# Designing a nanobody against a FlgN family protein

The target is a FlgN family protein from Peptostreptococcaceae incertae sedis.

Target sequence: MDKHITTLMDISEKKHILLLEIYELTKLQESYIKNEDDNSLLDIIQKKQTRIDEINDLDKQFYDLYSKLKKELGVDSLEDIKGDYPKLKKLKNIVSDIMFVLEKISILEKENEKKLKIEMDKIKTQMKSINTTIKANKGYNTKYNYVQGIFVDNKK

Starting nanobody, numbered sequentially rather than by an antibody scheme: QVQLVESGGGLVQAGGTLKLSCAASGSISSFYFMAWYRQAPGKQRELVASIYSGGLTLYADSVKGRFTISKDNAENTLYLRMNSLKPEDTAVYYCKALRIRNYQFYDYWGQGTQVTVSS

Predicted starting complex, target first:
Amino acid sequence: MDKHITTLMDISEKKHILLLEIYELTKLQESYIKNEDDNSLLDIIQKKQTRIDEINDLDKQFYDLYSKLKKELGVDSLEDIKGDYPKLKKLKNIVSDIMFVLEKISILEKENEKKLKIEMDKIKTQMKSINTTIKANKGYNTKYNYVQGIFVDNKK
Amino acid sequence: QVQLVESGGGLVQAGGTLKLSCAASGSISSFYFMAWYRQAPGKQRELVASIYSGGLTLYADSVKGRFTISKDNAENTLYLRMNSLKPEDTAVYYCKALRIRNYQFYDYWGQGTQVTVSS
Repeated sequence: MDKHITTLMDISEKKHILLLEIYELTKLQESYIKNEDDNSLLDIIQKKQTRIDEINDLDKQFYDLYSKLKKELGVDSLEDIKGDYPKLKKLKNIVSDIMFVLEKISILEKENEKKLKIEMDKIKTQMKSINTTIKANKGYNTKYNYVQGIFVDNKK
Repeated sequence: QVQLVESGGGLVQAGGTLKLSCAASGSISSFYFMAWYRQAPGKQRELVASIYSGGLTLYADSVKGRFTISKDNAENTLYLRMNSLKPEDTAVYYCKALRIRNYQFYDYWGQGTQVTVSS
């Protein structure tokens, strides 16, 4: 039991570090959106995905070991274990820290999504204005077509 | 995208039992974790119980031994069984889920279900 809990803690600490790195990458993403640096945004997406893949592998290891531990102890949850186990309390604290970082990342990602959507909508408007200018040039001799910076909002 | 809808709240006498449900519009087997939070009038929202992707469950000290979190992947539903209810458990209870997909972290919140425990 004690060796298994130590391994679960090690897995969880590695995951916590990876999530902190994802959090920092997500903060950098905000800066690159403001600066309209598309190449840096693509690089960040790849760096985040690499770390998520490592987390997925750690999660499989955690699931397998935790399931084995529950079977060995004959419990449905480690909360059902009687007695004082300081390492189990430490494991629960690390998992709580992980949940906190996940929430912080999610909040930042929602903010970044809003900013990115605004930028994409601006690009759509620019592309529509360019297309309207092209159509106006072709229809130059149709005397009733007048282009006044037409808004074409294809956004929901 | 994924909707979470809580049900099972209501008025109950102290010492009573309620079972809350949180129905998801999609598969819950892909969620990284799911949790119950609650918010009493004039207080901050607090974690009540959570179930982590590895099967680990966590409980707030105030509900430990009285509340049980569980999920049913086949029914795409998260549960909170609340026993020995106290007036202090009166709050709006919220379901939360988090999914990690394609380098993005999606969290989802239900709109809440009221639990009122009378003395």

All structures and binding effects described here are computed predictions, not measurements.

## 1. F105->L

The binder's F105, in CDR3, lies against target L19, I22, I52, L102, I105, S106 and E109, with a backbone hydrogen bond to E109. What happens if it becomes leucine?

Prediction: The candidate scores far below the starting design, which remains the incumbent. No reliable binding pose emerges. Leucine is hydrophobic but smaller, and in this version of the loop it probably leaves too much of the broad nonpolar patch uncovered.

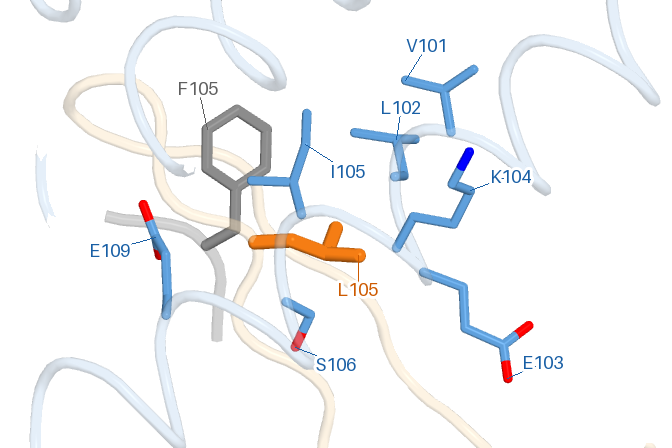
F105->L is overlaid on the earlier pose near target L102, I105 and E109, with the old side chain gray, the new one orange and target residues blue. Each close-up shows one of several predicted models, with close polar atoms joined by dashes; the text goes by what most predictions agree on, which may be fewer bonds.

## 2. F33->T/F105->G

F33 in CDR1 rests on target M99 and L102, next to the patch covered by the binder's F105. How does the design respond to threonine and glycine in their places?

Prediction: The modelled interface deteriorates sharply, and the incumbent stays. The binder cannot be placed with confidence. Loss of hydrophobic packing is the likely cause, though the edits cannot be weighed separately.

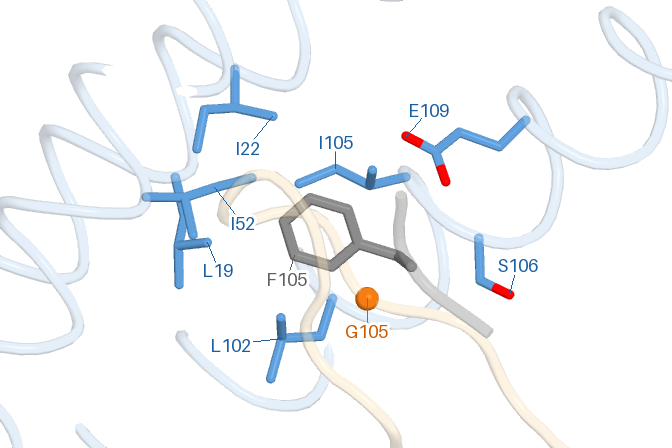
F105->G is laid onto the earlier pose among target L19, I22, I52 and L102.

## 3. L56->N/L58->I

In CDR2, L56 contacts target F62, Y66 and V95, while L58 meets target K92 and V95. What follows from an amide at the first position and an isomer at the second?

Prediction: This pair is strongly disfavored by the calculation and is dropped. The complex has no dependable geometry. Asparagine may be too polar for its aromatic neighbors, or isoleucine's branching may fit poorly.

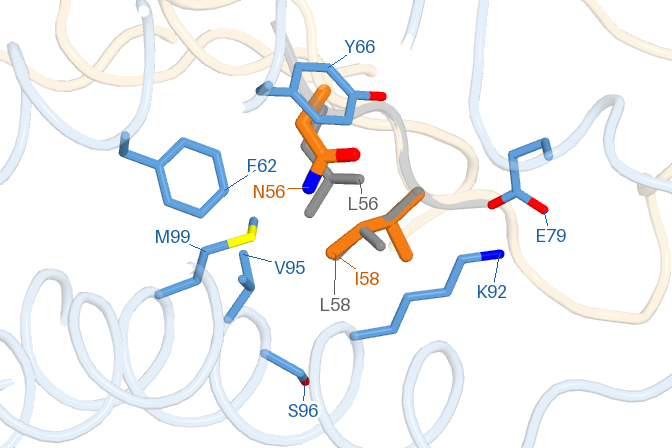
L56->N/L58->I is superimposed on the earlier pose beside target F62, Y66, K92 and V95.

## 4. N102->G/F105->T

N102 in CDR3 only grazes target Q49, whereas the binder's F105 spans the patch around target I52 and L102. How do glycine and threonine compare?

Prediction: They are far inferior by the score, so neither is kept. The docking is uncertain. Since an edit at 105 alone was damaging in candidate 1, the small, polar threonine is the likelier culprit.

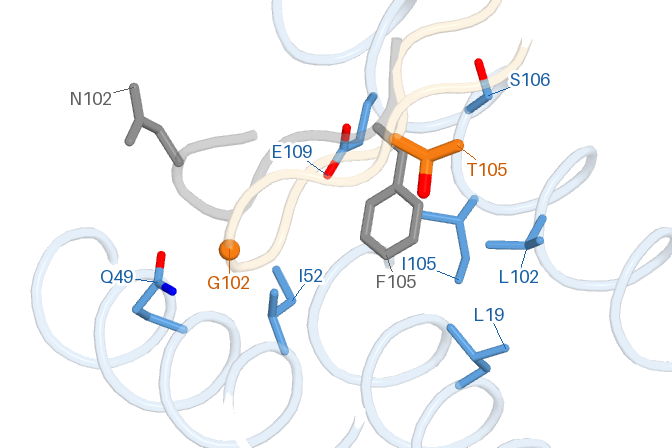
N102->G/F105->T appears on the earlier pose with target Q49, I52, L102 and I105.

## 5. G55->R

G55 in CDR2 makes only faint contact with target Y66. What does a long, positively charged side chain do here?

Prediction: The edit is predicted to be highly deleterious, and the incumbent holds. There is no trustworthy pose to inspect. Glycine allows backbone angles that other residues resist, so the loop may need it, or may lack room for arginine.

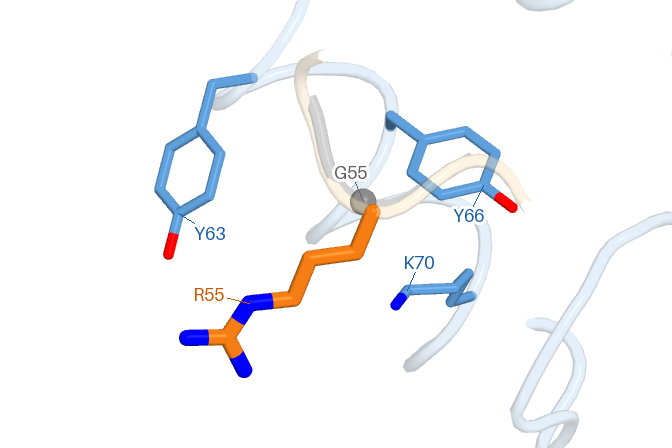
G55->R is shown with target Y63, Y66 and K70.

## 6. Y52->N/F105->L

Y52 in CDR2 hydrogen-bonds to target K15 and leans on target V95 and I98, while the binder's F105 covers the patch around target L102. What if both rings give way to smaller side chains?

Prediction: The candidate falls far below the incumbent and is discarded. Its placement is unresolved. F105->L was enough for such a fall in candidate 1, so this says little about position 52.

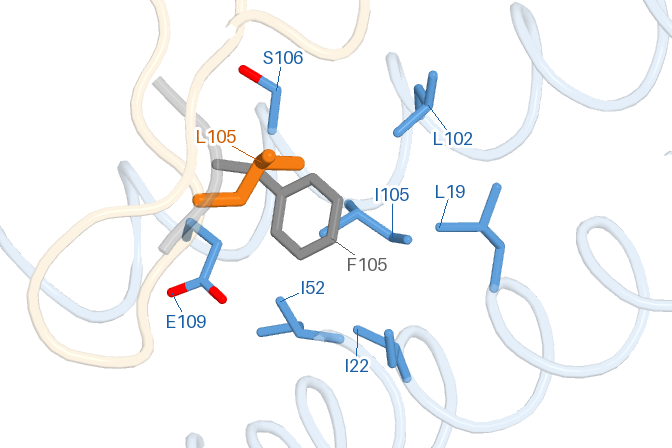
F105->L is shown among target L19, I22, I52, L102 and I105.

## 7. L98->N/N102->G

Within CDR3, L98 sits against target L102, and N102 brushes target Q49. How does the design fare with asparagine and glycine here?

Prediction: The modelled interface improves, making this the new incumbent. Binder N98 hardly reaches target L102, and binder G102 skims target Q49 and I52. In CDR2, Y52 gains target F62, L56 gains target K92, and G54 forms a backbone hydrogen bond to target K70. Binder K64 no longer sits near the like-charged target K92, although binder T57 loses its bond to target S77. The edited residues' own contacts do not explain the gain; the binder may be settling differently.

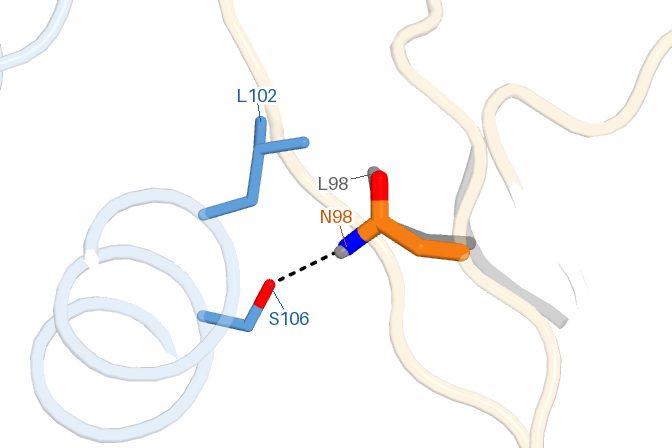
L98->N is shown beside target L102 and S106.

## 8. L58->F/G102->L

The binder's L58 now contacts target K92, V95 and S96, and its G102 lies lightly against target Q49 and I52. What does more hydrophobic bulk at both sites bring?

Prediction: The calculation disfavors it, and the incumbent is unchanged. Binder F58 keeps target K92 and V95 but not S96, and binder L102 merely grazes target Q49. A salt bridge forms from binder D107 to target K110, while another breaks between binder K96 and target E103. The bulk seems to shift the interface without adding packing.

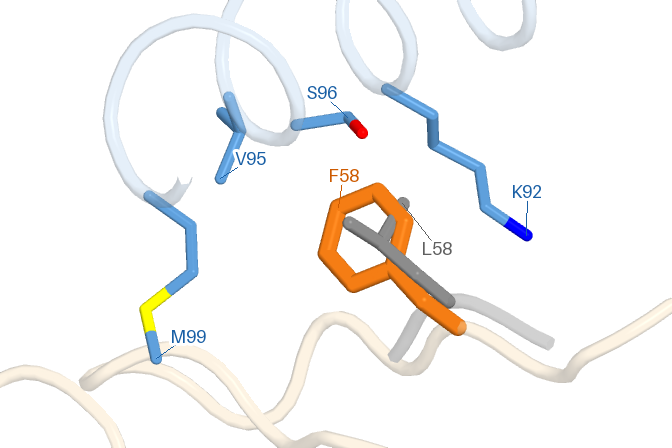
L58->F is shown with target K92, V95, S96 and M99.

## 9. D107->E

D107 in CDR3 touches and hydrogen-bonds to target S106. What comes of keeping the charge but lengthening the side chain by one carbon?

Prediction: The candidate scores far below the incumbent, so aspartate stays. No convincing pose is found. Charge alone is evidently insufficient, and the hydrogen bond may depend on aspartate's shorter reach.

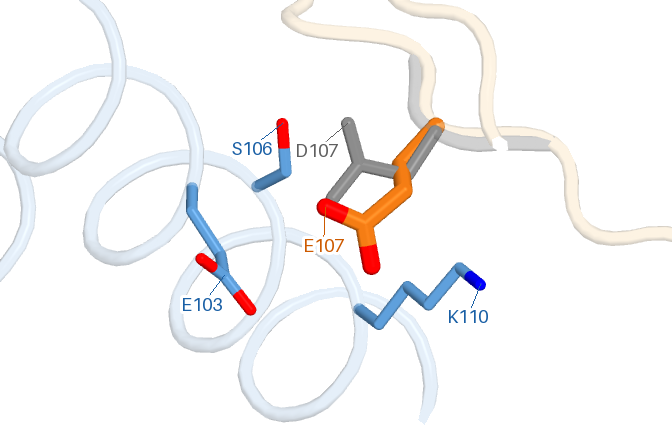
D107->E is overlaid on the earlier pose near target E103, S106 and K110.

## 10. I100->F/F105->L

In CDR3, I100 touches target I52, while F105 covers target L19, I22, I52, L102, I105 and E109. What happens when the ring moves to 100 and leucine takes 105?

Prediction: The pair is predicted to be beneficial and is carried forward. Binder F100 takes over target L19, I22 and I52. Binder L105 meets target L102, I105 and S106, preserving the backbone bond to target E109. F105->L alone fared badly in the starting design, so the new ring plausibly covers what leucine cannot reach, although the edits from candidate 7 are also present now.

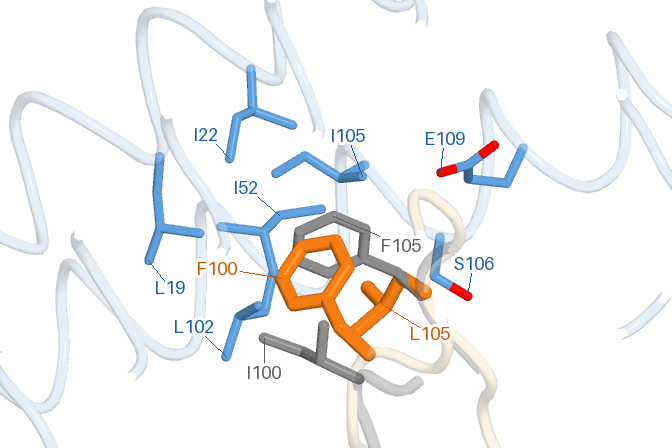
I100->F/F105->L is shown among target L19, I22, I52, L102 and I105.

## 11. G55->F

The binder's G55 still scarcely meets target Y66, on a surface rich in aromatic residues. How does phenylalanine do there?

Prediction: It is far inferior by the score and is not retained. Binder F55 does contact target F62, Y63 and Y66, but binder F100 loses target I22. New contacts need not mean a better design: giving up glycine may strain the loop or tilt the binder.

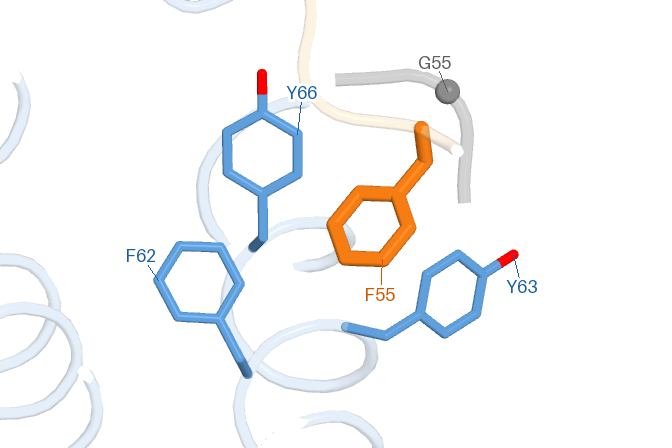
G55->F is shown by target F62, Y63 and Y66, with the old binder laid onto the new pose.

## 12. L105->Y

The binder's L105 rests on target L102, I105 and S106, with its backbone bonded to target E109. What does tyrosine change?

Prediction: The modelled interface deteriorates, and leucine remains. Tyrosine has the same partners, and binder D107 even gains a salt bridge to target K110, so the contacts do not account for the decline. With binder F100 nearby, another ring may be more than the site comfortably holds.

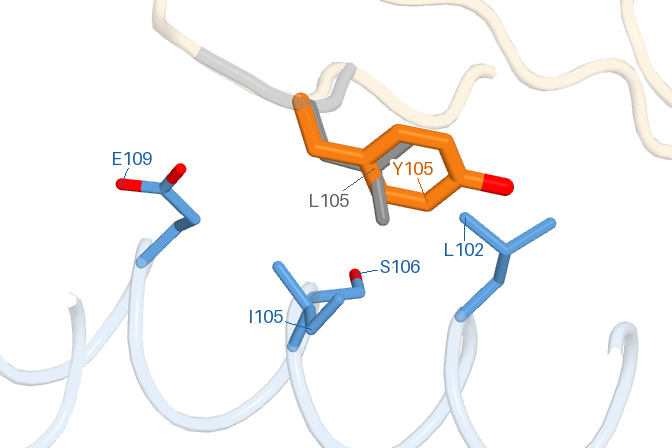
L105->Y is shown with target L102, I105, S106 and E109.

## 13. G55->N/L105->E

Binder G55 lies at the edge of target Y66, and binder L105 sits on target L102, I105 and S106. What is the effect of an amide at the first and an acid at the second?

Prediction: The calculation strongly disfavors the pair, leaving the incumbent in place. The binding mode is undetermined. Glutamate would bring charge to a nonpolar patch near the acidic target E109, and losing the glycine may also contribute.

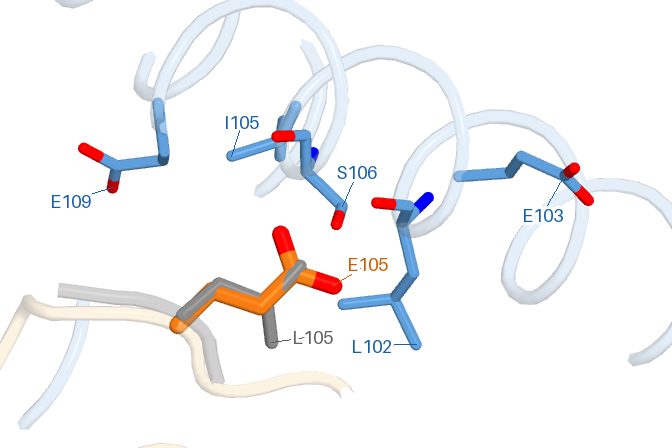
L105->E is laid onto the earlier pose beside target L102, I105 and E109.

## 14. G54->L/L58->V

In CDR2, G54 makes a backbone hydrogen bond to target K70, and L58 contacts target K92, V95 and S96. What if the first grows and the second shrinks?

Prediction: The combination is predicted to be severely deleterious and is set aside. Binder L54 reaches target D59, F62 and Y63 but gives up the hydrogen bond. Binder V58 only skims the surface, binder L56 loses target K92, and binder F100 loses target I22. Either edit could be unseating CDR2.

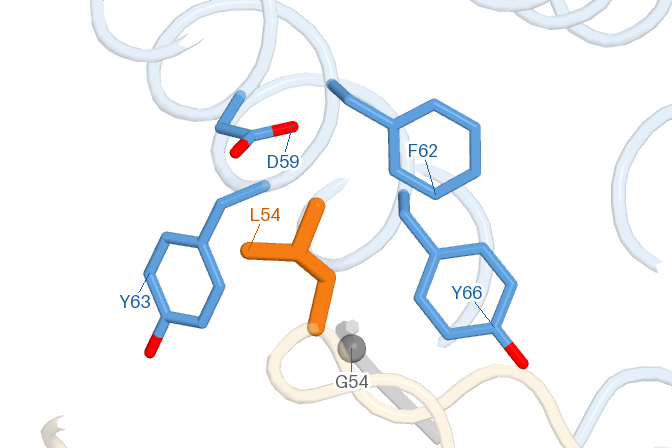
G54->L is shown near target D59, F62, Y63 and Y66.

## 15. L56->H/Y103->F

Binder L56 nestles among target Y66, L91, K92 and V95. Y103 in CDR3 contacts target I45, K48 and I150 and hydrogen-bonds to the backbone of target I150 and F151. Where do histidine and phenylalanine leave the design?

Prediction: It scores far below the incumbent, which stands. The binder adopts a different pose, with its H56 on the target's F100 and its F103 on target Y63, Y66 and S67. A polar ring at 56 or the missing hydroxyl at 103 could undermine the earlier arrangement.

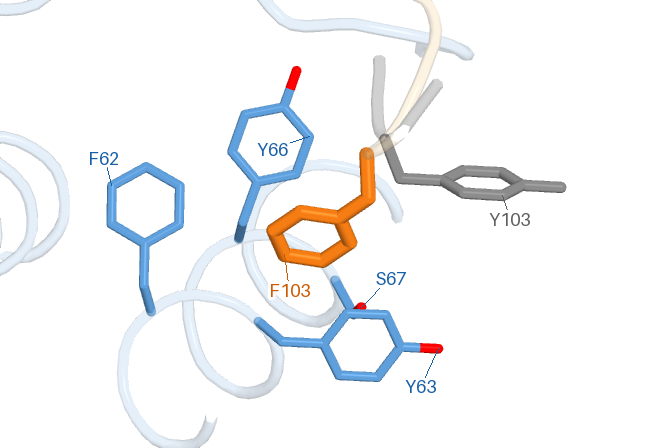
Y103->F is shown by target F62, Y63, Y66 and S67, with the old binder laid onto the new pose.

## 16. Y32->L

Y32 in CDR1 lies against target I55 and D59 and hydrogen-bonds to target N56. How does leucine, with neither ring nor hydroxyl, compare?

Prediction: Leucine is superior by the score and joins the incumbent. Binder L32 contacts target L102 instead, while binder F100 loses target I22. Adding nonpolar cover at the center of the interface may be worth more than a hydrogen bond at its edge.

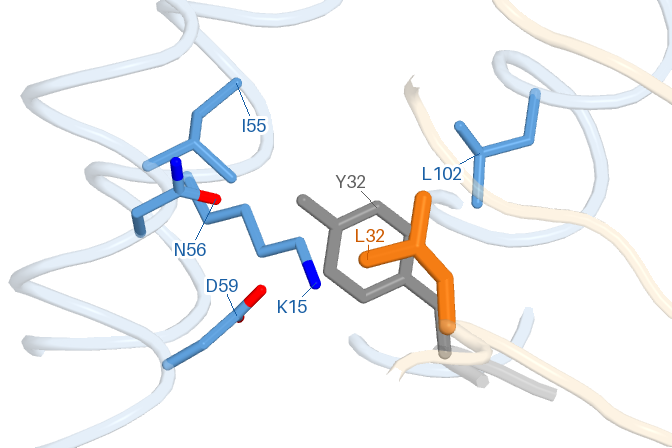
Y32->L is shown with target K15, I55, N56, D59 and L102.

## 17. G102->N/L105->F

Binder G102 brushes target Q49 and I52, and binder L105 contacts target L102, I105 and S106. What happens when both revert to their starting residues?

Prediction: The candidate is disfavored by the calculation, and neither reversion is kept. Both positions retain their partners and binder F100 regains target I22, so contacts offer no explanation. A ring at 105 may now be surplus, as in candidate 12, or the loop may prefer glycine at 102.

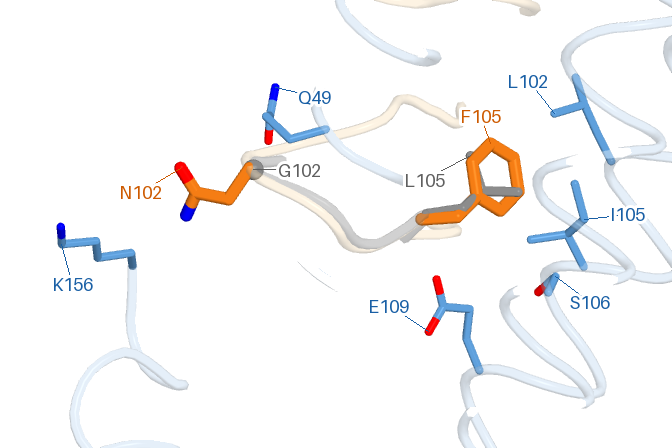
G102->N/L105->F is shown near target Q49, L102, I105, S106 and E109.

## 18. S50->R/S53->H

In CDR2, S50 sits against target M99, and S53 just reaches target Y63. What do arginine and histidine do in place of these serines?

Prediction: The modelled interface deteriorates greatly, and both serines stay. No pose can be assigned reliably. A bulky charged group probably fits poorly against methionine, though the histidine may share the blame.

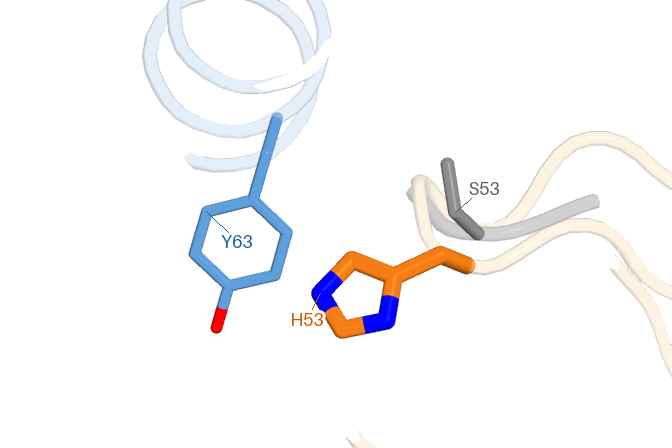
S53->H is superimposed on the earlier pose beside target Y63.

## The resulting design and what the target asks for

The best design is candidate 16, which scores far above the start and has a confidently predicted interface. It carries Y32->L/L98->N/I100->F/N102->G/F105->L.

Final sequence: QVQLVESGGGLVQAGGTLKLSCAASGSISSFLFMAWYRQAPGKQRELVASIYSGGLTLYADSVKGRFTISKDNAENTLYLRMNSLKPEDTAVYYCKANRFRGYQLYDYWGQGTQVTVSS

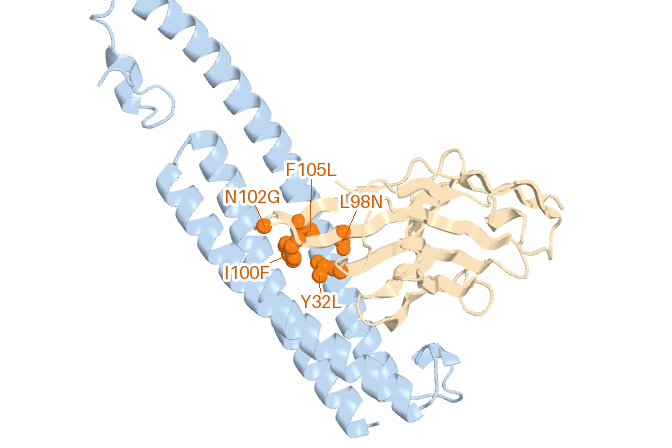
The final complex shows the target in pale blue and the binder in pale orange, with side chains that differ from the start as orange spheres.

The predictions favor well-fitted hydrophobic cover along the target's helices. In CDR3, that means a ring at 100 against target L19, I52 and L102, paired with leucine at 105 against target L102, I105 and S106. The two positions are best chosen together, since every candidate that shrinks 105 without the ring at 100 scores poorly. In CDR1, leucine at 32 joins F33 over target L102.

In CDR2, the favored design keeps aromatic Y52 and leucines at 56 and 58 around target V95, small S50 against target M99, and glycines at 54 and 55. Among these, only position 55 is tested alone. Around the nonpolar core, binder Y103 lies on target I45 and K48, and hydrogen bonds link binder Y52 to target K15, binder D107 to target S106, and binder 105 through a backbone contact to target E109.

The calculations argue against bulk at binder position 55 and against lengthening D107. Less directly, through paired edits, they disfavor polar residues at 56 and 105, replacements for L58, and a large charged residue at 50. Against this target, the predictions favor side chains of suitable size and shape over those that simply reach more of the surface.